Biochemist: The target is a bacterial DNA-binding transcriptional regulator of the ArsR family, and the binder is an 85-residue minibinder. Structures and outcomes alike are inferred by computer prediction, not measured in the laboratory.
Target sequence: MSAEKYKDSAAVFRAFSDVKRIHIIGMLRRGERCACEILAELEISQPTLSHHMKILCDSGIVLPRKEGKWTHYSISPEGVRHAGNLLKELTDKDA
Starting binder sequence: SEEYDPEFSEEENRFFRRARRAVRRIVGNYDAGEVLEFVINAAKEFTKRGYSEEEIMRLIRKLARKLLAEWKEEMAAKGGLPPNQ

Co-folded model of the target and the binder:
């Protein structure tokens, strides 16, 4: 398995390695959310939210959409599918 | 910042004036205009997304308090906190 594939895998699973990021993903399951909505619900600072959203977006699990003053976030169905396939590939003895 | 926004109805603009007053009361005498701007822009976004005025007022008060606290921490880290009058 290539070093690039290991790095891609680590980025994907980093998205799920924090309770706050799992909470954010849970919020996005119900549909696209504005950064202001996420910030209003969570007990975190604006810079901390920005940090989490960067990790989620870099992982491919979350997609950003900039509109005016706000970034909107949604779950990426393709990113989620990729993460599921990675888990199987990384642990499959027949690969 | 502009008190009237032509993108919104007369009733919505009246609400934003009320919201601005409520947020100014939270900010008090701190020179934290960026908090006011952020929160009013959030109120406008909540309006576009269909939140009721009651829900928006609750959310923006919560945001204002949070952002002011963060602003104060930032000012203290940079060389001291201005006095709250």
């Amino acid at each position: 398995m290539s070093a690039e594939k290991y790095k891609d895998s680590a980025a994907v699973f980093r998205a799920f390695s924090d309770v706050k990021r799992i909470h954010i993903i849970g919020m996005l399951r119900r549909g696209e959310r504005c950064a202001c909505e996420i910030l209003a619900e969570l007990e975190i600072s604006q810079p901390t939210l920005s940090h989490h959203m960067k990790i989620l977006c870099d992982s491919g699990i979350v997609l950003p959409r900039k509109e005016g003053k706000w970034t909107h976030y949604s779950i990426s169905p393709e990113g989620v599918r990729h993460a599921g396939n990675l888990l199987k590939e990384l642990t499959d003895k027949d690969a | 910042s502009e008190e009237y926004d032509p993108e919104f109805s007369e009733e919505e603009n009246r609400f934003f004036r009320r919201a601005r007053r409520a947020v100014r009361r939270i900010v008090g005498n701190y020179d934290a205009g960026e908090v006011l701007e952020f929160v009013i822009n959030a109120a406008k976004e909540f309006t576009k997304r269909g939140y009721s005025e009651e829900e928006i007022m609750r959310l923006i008060r919560k945001l204002a308090r949070k952002l002011l606290a963060e602003w104060k921490e930032e000012m203290a880290a940079k060389g001291g906190l201005p006095p709250n009058q």

Biochemist: Phe38, on the binder's helix 2, packs against the target's Leu39, Gln46 and Trp70. Does the binder bind the target better with Phe38→Val?

Structural biologist: No, worse, according to the prediction. Val38 still packs on Trp70, and its backbone gains a hydrogen bond there, but the contacts with Leu39 and Gln46 are gone. The likely reason is size: valine is smaller than phenylalanine and has no aromatic ring. The baseline stays as it was.

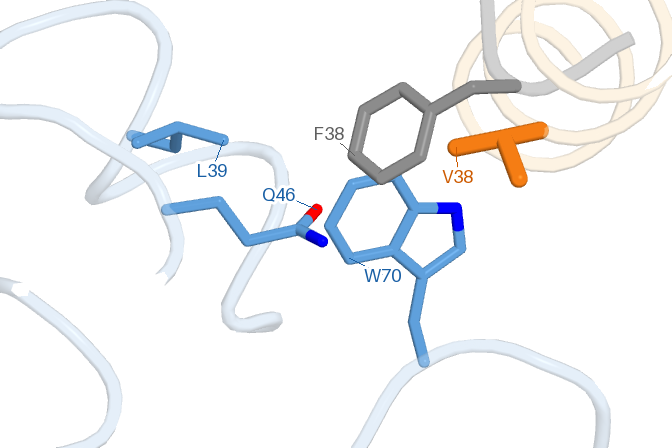
Phe38→Val beside the target's Leu39, Gln46 and Trp70, with the old side chain in gray, the new one in orange and the target's residues in blue. Only one of the repeated predictions is pictured each time, with dashes for its possible hydrogen bonds; only those that persist from model to model count as bonds in the text.

Biochemist: The next design changes three helix 2 residues together. Ala42 packs on the target's Trp70, Glu45 on Cys34, Cys36 and Trp70, and Phe46 on Cys36 and Glu37. Gain, loss or no change from Ala42→Asn, Glu45→Trp and Phe46→Trp?

Structural biologist: Loss, and a large one in the model. The predicted placement of the binder is no longer trustworthy, so there are no new contacts to read. Two bulky tryptophans side by side may be too much for this surface, but the substitutions came together and none can be blamed alone. The baseline is unchanged.

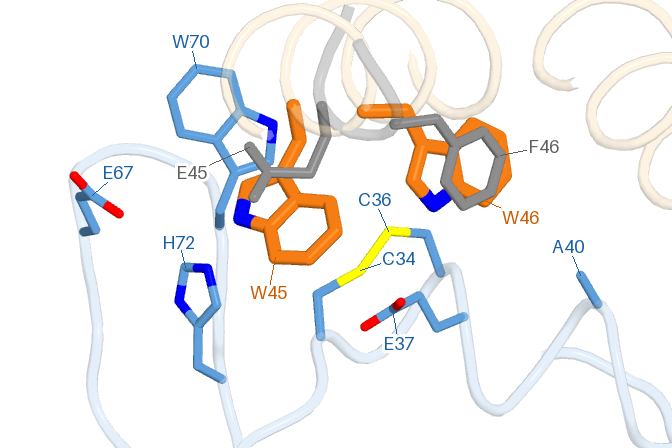
Glu45→Trp and Phe46→Trp, with the target's Cys34, Cys36, Glu37, Ala40, Glu67, Trp70 and His72.

Biochemist: Take Phe46 by itself, then, with its packing on the target's Cys36 and Glu37. Would Phe46→Val help or hurt the interaction with the target?

Structural biologist: Hurt, the prediction says. Val46 keeps Glu37 but loses Cys36. Nearby, the binder's Lys62 gives up its salt bridge with the target's Glu43, and Arg49 no longer packs on Glu37. Glu45 picks up a hydrogen bond to His72, which evidently doesn't make up for the rest. Valine is probably too small to fill the space phenylalanine fills. The baseline keeps Phe46.

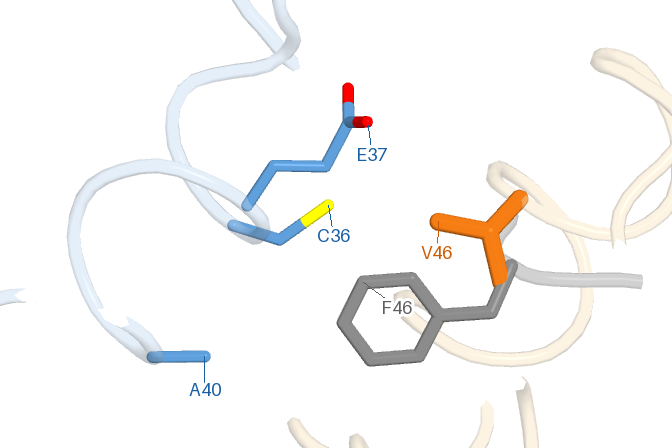
Phe46→Val, with the target's Cys36, Glu37 and Ala40.

Biochemist: Leucine is larger than valine, though still not aromatic. At that same spot against Cys36 and Glu37, is the Phe46→Leu variant a weaker or stronger partner for the target?

Structural biologist: Weaker, it appears from the model. Leu46 has only a marginal contact with the target's Glu37 and none with Cys36, and Lys62 loses its hydrogen bond to the backbone of Ala40. The extra bulk over valine doesn't rescue the position, which suggests that the aromatic ring itself matters. Phe46 stays in the baseline.

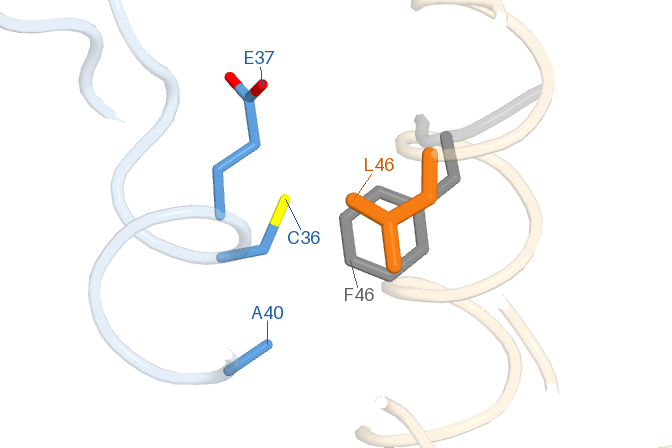
Phe46→Leu, with the target's Cys36, Glu37 and Ala40.

Biochemist: Another triple. Glu45 packs on the target's Cys34, Cys36 and Trp70. On helix 3, Lys62 bonds to the backbone of Ala40 and forms a salt bridge with Glu43, while Glu70 packs on Ser45 and bonds to the backbone of Gln46. I'd be much obliged if you could tell me whether Glu45→Phe, Lys62→Trp and Glu70→Ser improve the affinity of this binder for the target.

Structural biologist: No, predicted affinity drops sharply. The model can't place this variant with confidence, so its contacts are unknown. Tryptophan has no charge with which to pair with Glu43, and that may contribute, but the three effects can't be separated. The baseline carries on without them.

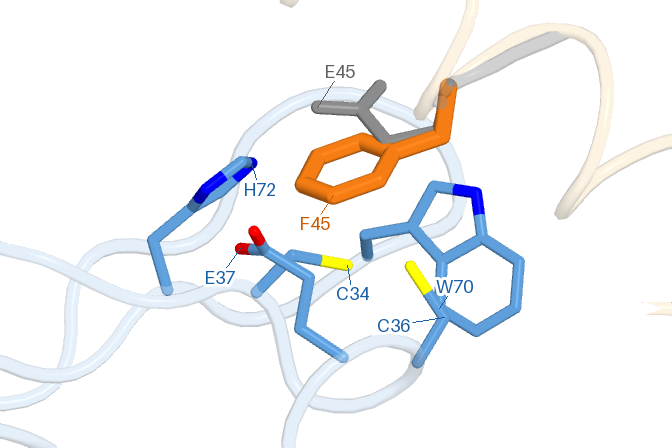
Glu45→Phe laid onto the earlier design's pose, with the target's Cys34, Cys36, Glu37, Trp70 and His72.

Biochemist: Leu63, on helix 3, packs on the target's Leu39 and Ala40. Does the binder bind the target better with Leu63→Ala?

Structural biologist: No, far worse by prediction. This single substitution is enough to cost the model its confidence in the whole pose. Alanine is still nonpolar but much smaller, so the likely loss is the greasy bulk that covers Leu39 and Ala40. Leu63 remains.

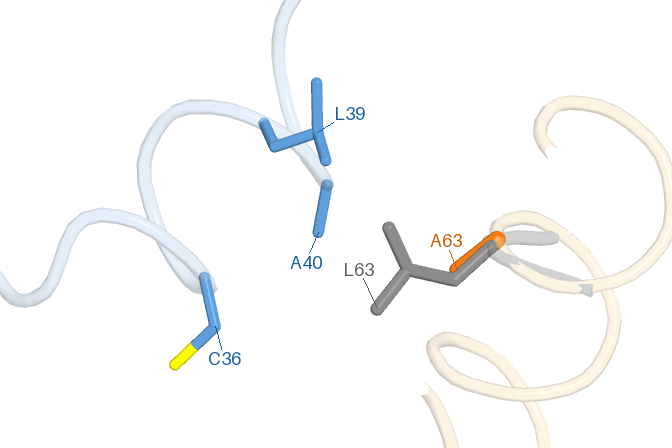
Leu63→Ala laid onto the earlier design's pose, with the target's Cys36, Leu39 and Ala40.

Biochemist: Arg49, near the end of helix 2, forms a salt bridge with the target's Glu37, packs on it, and bonds to the backbone of Glu32, though it also sits close to the like-charged Arg33. Gain, loss or no change from Arg49→His?

Structural biologist: Loss, in the prediction. His49 only grazes Glu37 and His72, and both the salt bridge and the backbone hydrogen bond disappear. Histidine is shorter than arginine and mostly uncharged at neutral pH, so it probably can't replace that pairing, even though it relieves the crowding with Arg33. Arg49 stays.

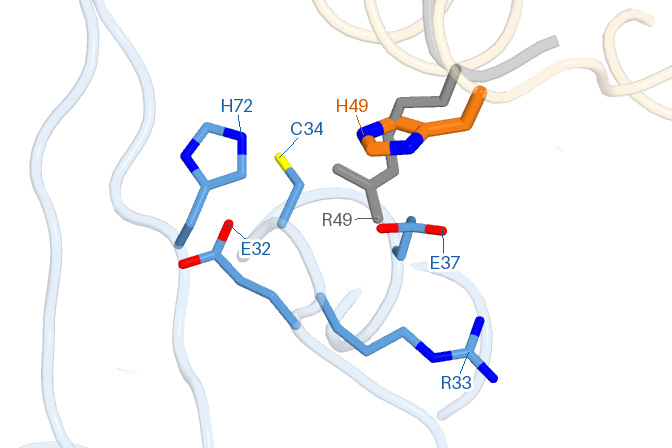
Arg49→His, with the target's Glu32, Arg33, Cys34, Glu37 and His72.

Biochemist: Three more together: Glu45, against Cys34, Cys36 and Trp70; Phe46, against Cys36 and Glu37; and Leu63, against Leu39 and Ala40. Would Glu45→Pro, Phe46→Val and Leu63→Trp help or hurt the interaction with the target?

Structural biologist: Hurt, and badly, in the model, which finds no reliable placement. Proline tends to break a helix, and position 45 lies within helix 2, so that is a plausible contributor. Phe46→Val was already predicted to be harmful alone. How much each adds here can't be told. The baseline is untouched.

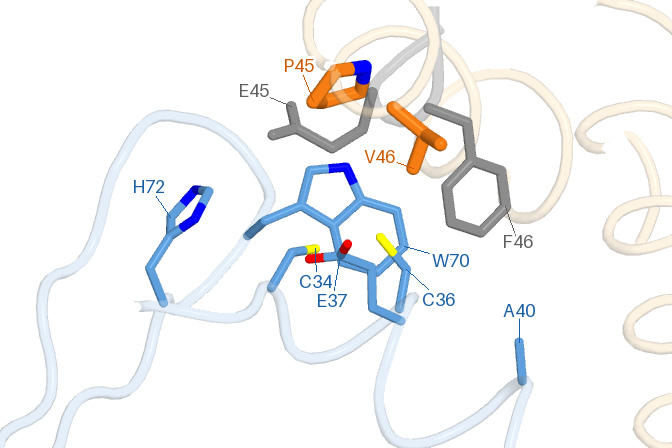
Glu45→Pro and Phe46→Val laid onto the earlier design's pose, with the target's Cys34, Cys36, Glu37, Ala40, Trp70 and His72.

Biochemist: Glu45 alone this time, still packed on the target's Cys34, Cys36 and Trp70. Is the Glu45→Ser variant a weaker or stronger partner for the target?

Structural biologist: Weaker, it appears, and by a wide margin in the prediction. Again the pose becomes too uncertain to list contacts. Serine is much shorter than glutamate, so it probably reaches less of that surface. Glu45 holds its place in the baseline.

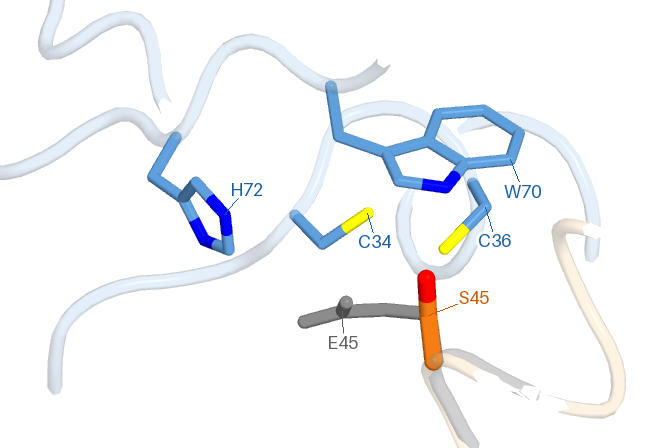
Glu45→Ser laid onto the earlier design's pose, with the target's Cys34, Cys36, Trp70 and His72.

Biochemist: Ala42 packs on the target's Trp70. Tyr51, in the loop after helix 2, packs on and hydrogen-bonds to Glu37. Glu70 packs on Ser45 and bonds to the backbone of Gln46. I'd be much obliged if you could tell me whether Ala42→Val, Tyr51→Leu and Glu70→Pro improve the affinity of this binder for the target.

Structural biologist: No, the model expects affinity to drop a great deal, and it offers no dependable pose. Leucine can't make tyrosine's side-chain hydrogen bond, and proline is a poor fit within helix 3. Either could matter, but the design doesn't show which does. None is kept.

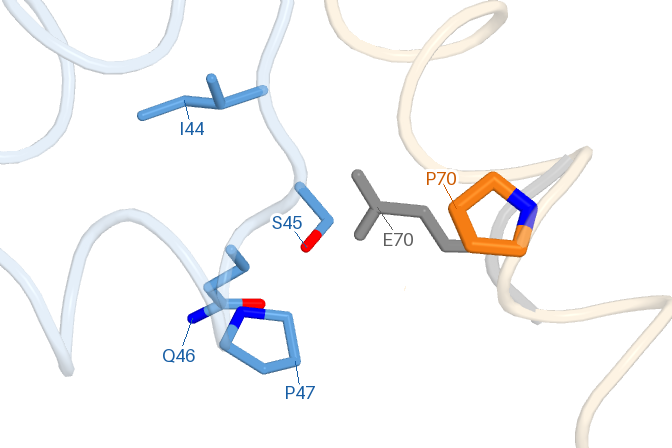
Glu70→Pro laid onto the earlier design's pose, with the target's Ile44, Ser45, Gln46 and Pro47.

Biochemist: Back to Leu63, on the target's Leu39 and Ala40. Asparagine is closer to leucine in size than alanine is, but polar. Does the binder bind the target better with Leu63→Asn?

Structural biologist: No, far worse again in the prediction, with no pose to rely on. Placing a polar group against two nonpolar residues is the probable fault. Alongside the alanine result, this suggests that the position needs both bulk and greasiness. Leu63 stays.

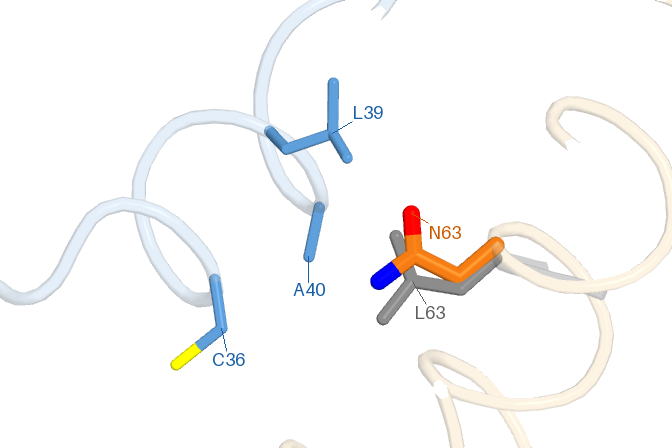
Leu63→Asn, with the target's Cys36, Leu39 and Ala40.

Biochemist: Three on helix 2: Val35, which has no steady contact with the target; Asn41, which packs on Lys69 and Trp70; and Glu45, on Cys34, Cys36 and Trp70. Gain, loss or no change from Val35→Ile, Asn41→His and Glu45→Met?

Structural biologist: Gain, by the prediction. His41 packs on Cys36 and Trp70 and hydrogen-bonds to Trp70. Met45 packs on Cys34 and the target's Glu37. Ile35 still touches nothing steadily. Elsewhere, the binder's own Glu37 gains a salt bridge with the target's Lys69. A nonpolar methionine plausibly suits the cysteines better than a charged glutamate, but credit belongs to the group. All three substitutions enter the baseline.

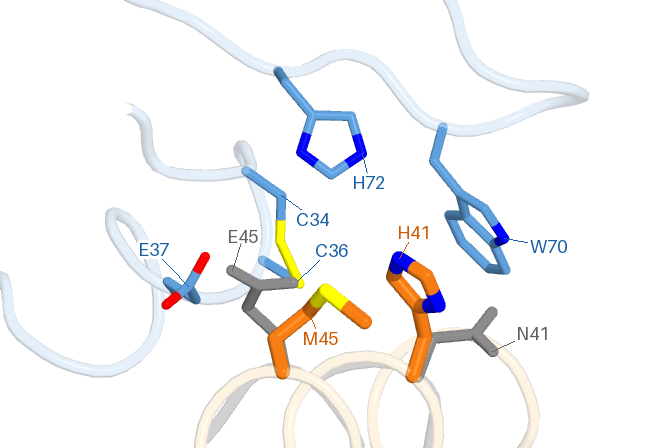
Asn41→His and Glu45→Met, the old binder laid onto the new pose, with the target's Cys34, Cys36, Glu37, Trp70 and His72.

Biochemist: In this new baseline, Tyr51 hydrogen-bonds to the target's Glu41. Would Tyr51→Lys help or hurt the interaction with the target?

Structural biologist: Help, the model predicts. Lys51 forms a salt bridge with Glu41, although Arg49 loses its packing on Glu37. The inference is simple: a positive charge answers a negative one. Lys51 joins the baseline.

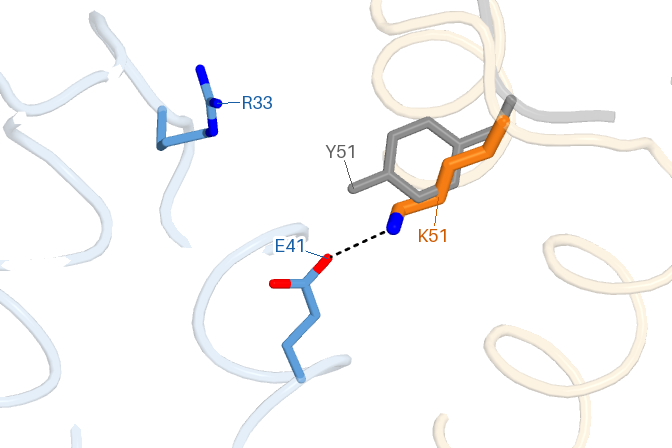
Tyr51→Lys, with the target's Arg33 and Glu41.

Biochemist: From there, His41 packs on Cys36 and Trp70, Ala42 packs on Cys36, and Lys51 pairs with Glu41. Is the His41→Lys, Ala42→Phe, Lys51→Arg variant a weaker or stronger partner for the target?

Structural biologist: Weaker, it appears, and by a lot in the prediction, with the pose lost. Arginine keeps the charge at 51, so suspicion falls more on the other two, perhaps on the bulk of phenylalanine where alanine fitted closely. That remains a guess. The baseline is unchanged.

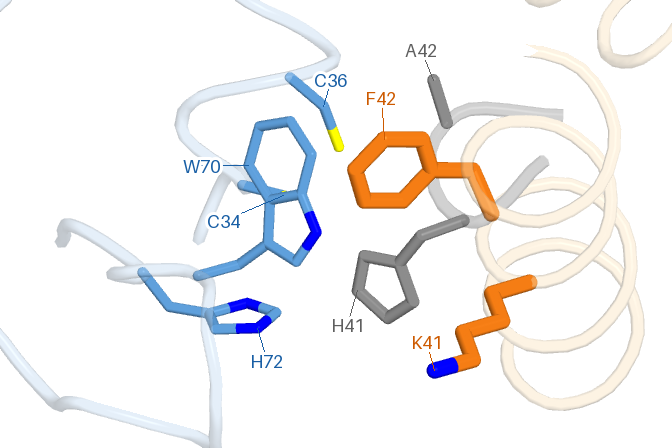
His41→Lys and Ala42→Phe, with the target's Cys34, Cys36, Trp70 and His72.

Biochemist: His41 again, on Cys36 and Trp70, with Met45, on Cys34 and Glu37, and helix 3's Leu67, on Gln46. I'd be much obliged if you could tell me whether His41→Trp, Met45→Lys and Leu67→Thr improve the affinity of this binder for the target.

Structural biologist: No, predicted affinity falls steeply, and no pose is credible enough to interpret. Lysine could in principle pair with Glu37, yet any such benefit doesn't carry the design. The contacts can't say which substitution does the damage. All three are dropped.

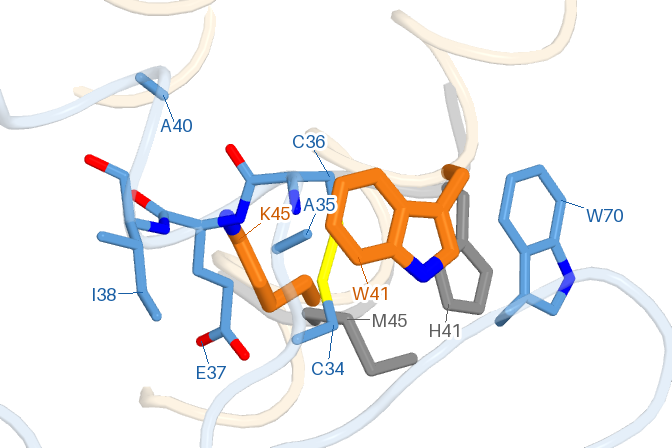
His41→Trp and Met45→Lys laid onto the earlier design's pose, with the target's Cys34, Ala35, Cys36, Glu37, Ile38, Ala40 and Trp70.

Biochemist: Phe38 now packs on the target's Cys36 and Leu39. Does the binder bind the target better with Phe38→Tyr?

Structural biologist: Yes, better, in the prediction. Tyr38 keeps Cys36 and Leu39 and adds packing on Trp70, while His41 lets go of Cys36. Tyrosine keeps the aromatic ring and adds a hydroxyl, which probably helps it cover more of the surface. It is carried forward.

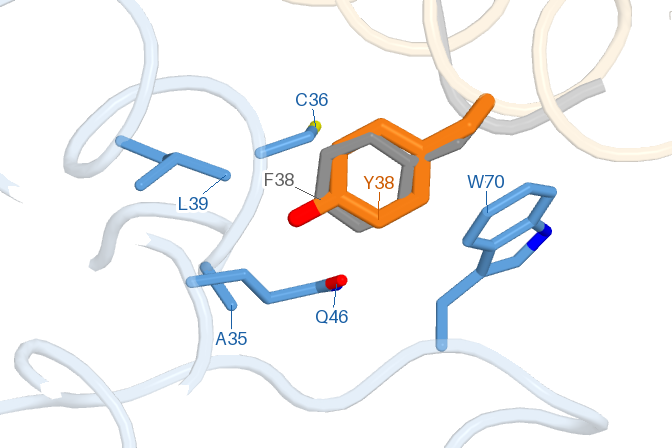
Phe38→Tyr, with the target's Ala35, Cys36, Leu39, Gln46 and Trp70.

Biochemist: Which design is the overall best, then?

Structural biologist: This one, with Ile35, Tyr38, His41, Met45 and Lys51. It is predicted to be far better than the start, with a confident interface, though whether it really binds is unknown.
Final binder sequence: SEEYDPEFSEEENRFFRRARRAVRRIVGNYDAGEILEYVIHAAKMFTKRGKSEEEIMRLIRKLARKLLAEWKEEMAAKGGLPPNQ

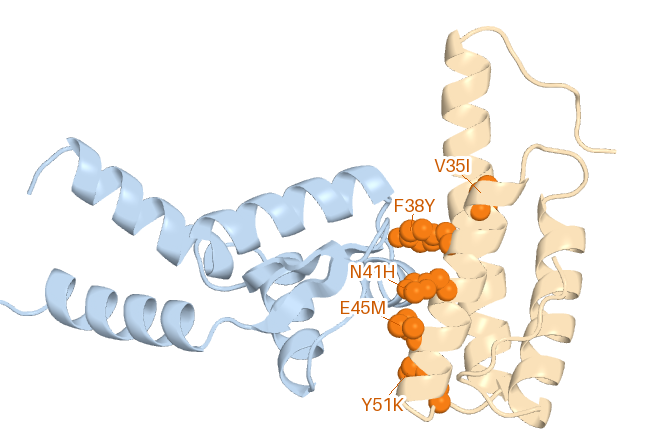
The whole final complex, with the target in pale blue, the binder in pale orange and the side chains that differ from the start as orange spheres.

Biochemist: What does this target want from a binder?

Structural biologist: The predictions favor a greasy, aromatic helix 2 framed by charges. Position 38 wants an aromatic ring, tyrosine over phenylalanine, and valine is too small. Position 46 wants phenylalanine, since valine and leucine both lose out. Position 63 needs leucine: alanine and asparagine each fail alone.

At 45, methionine appears in the best design and serine fails alone, but methionine arrived with His41 and Ile35, so its own share is unproven. Alanine at 42 is the safe choice, as every larger replacement came in a failing group.

For charge, keep Arg49 for the target's Glu37 and the backbone of Glu32, and put lysine at 51 for Glu41. Lys62, Lys66 and Glu70 also make polar contacts in the final model; Lys66 was never varied, and the other two changed only within failing groups.

What to avoid is shrinking the central nonpolar side chains, putting a polar one at 63, or losing the positive charge at 49. Proline inside either helix is also a poor bet, though it was never tried alone.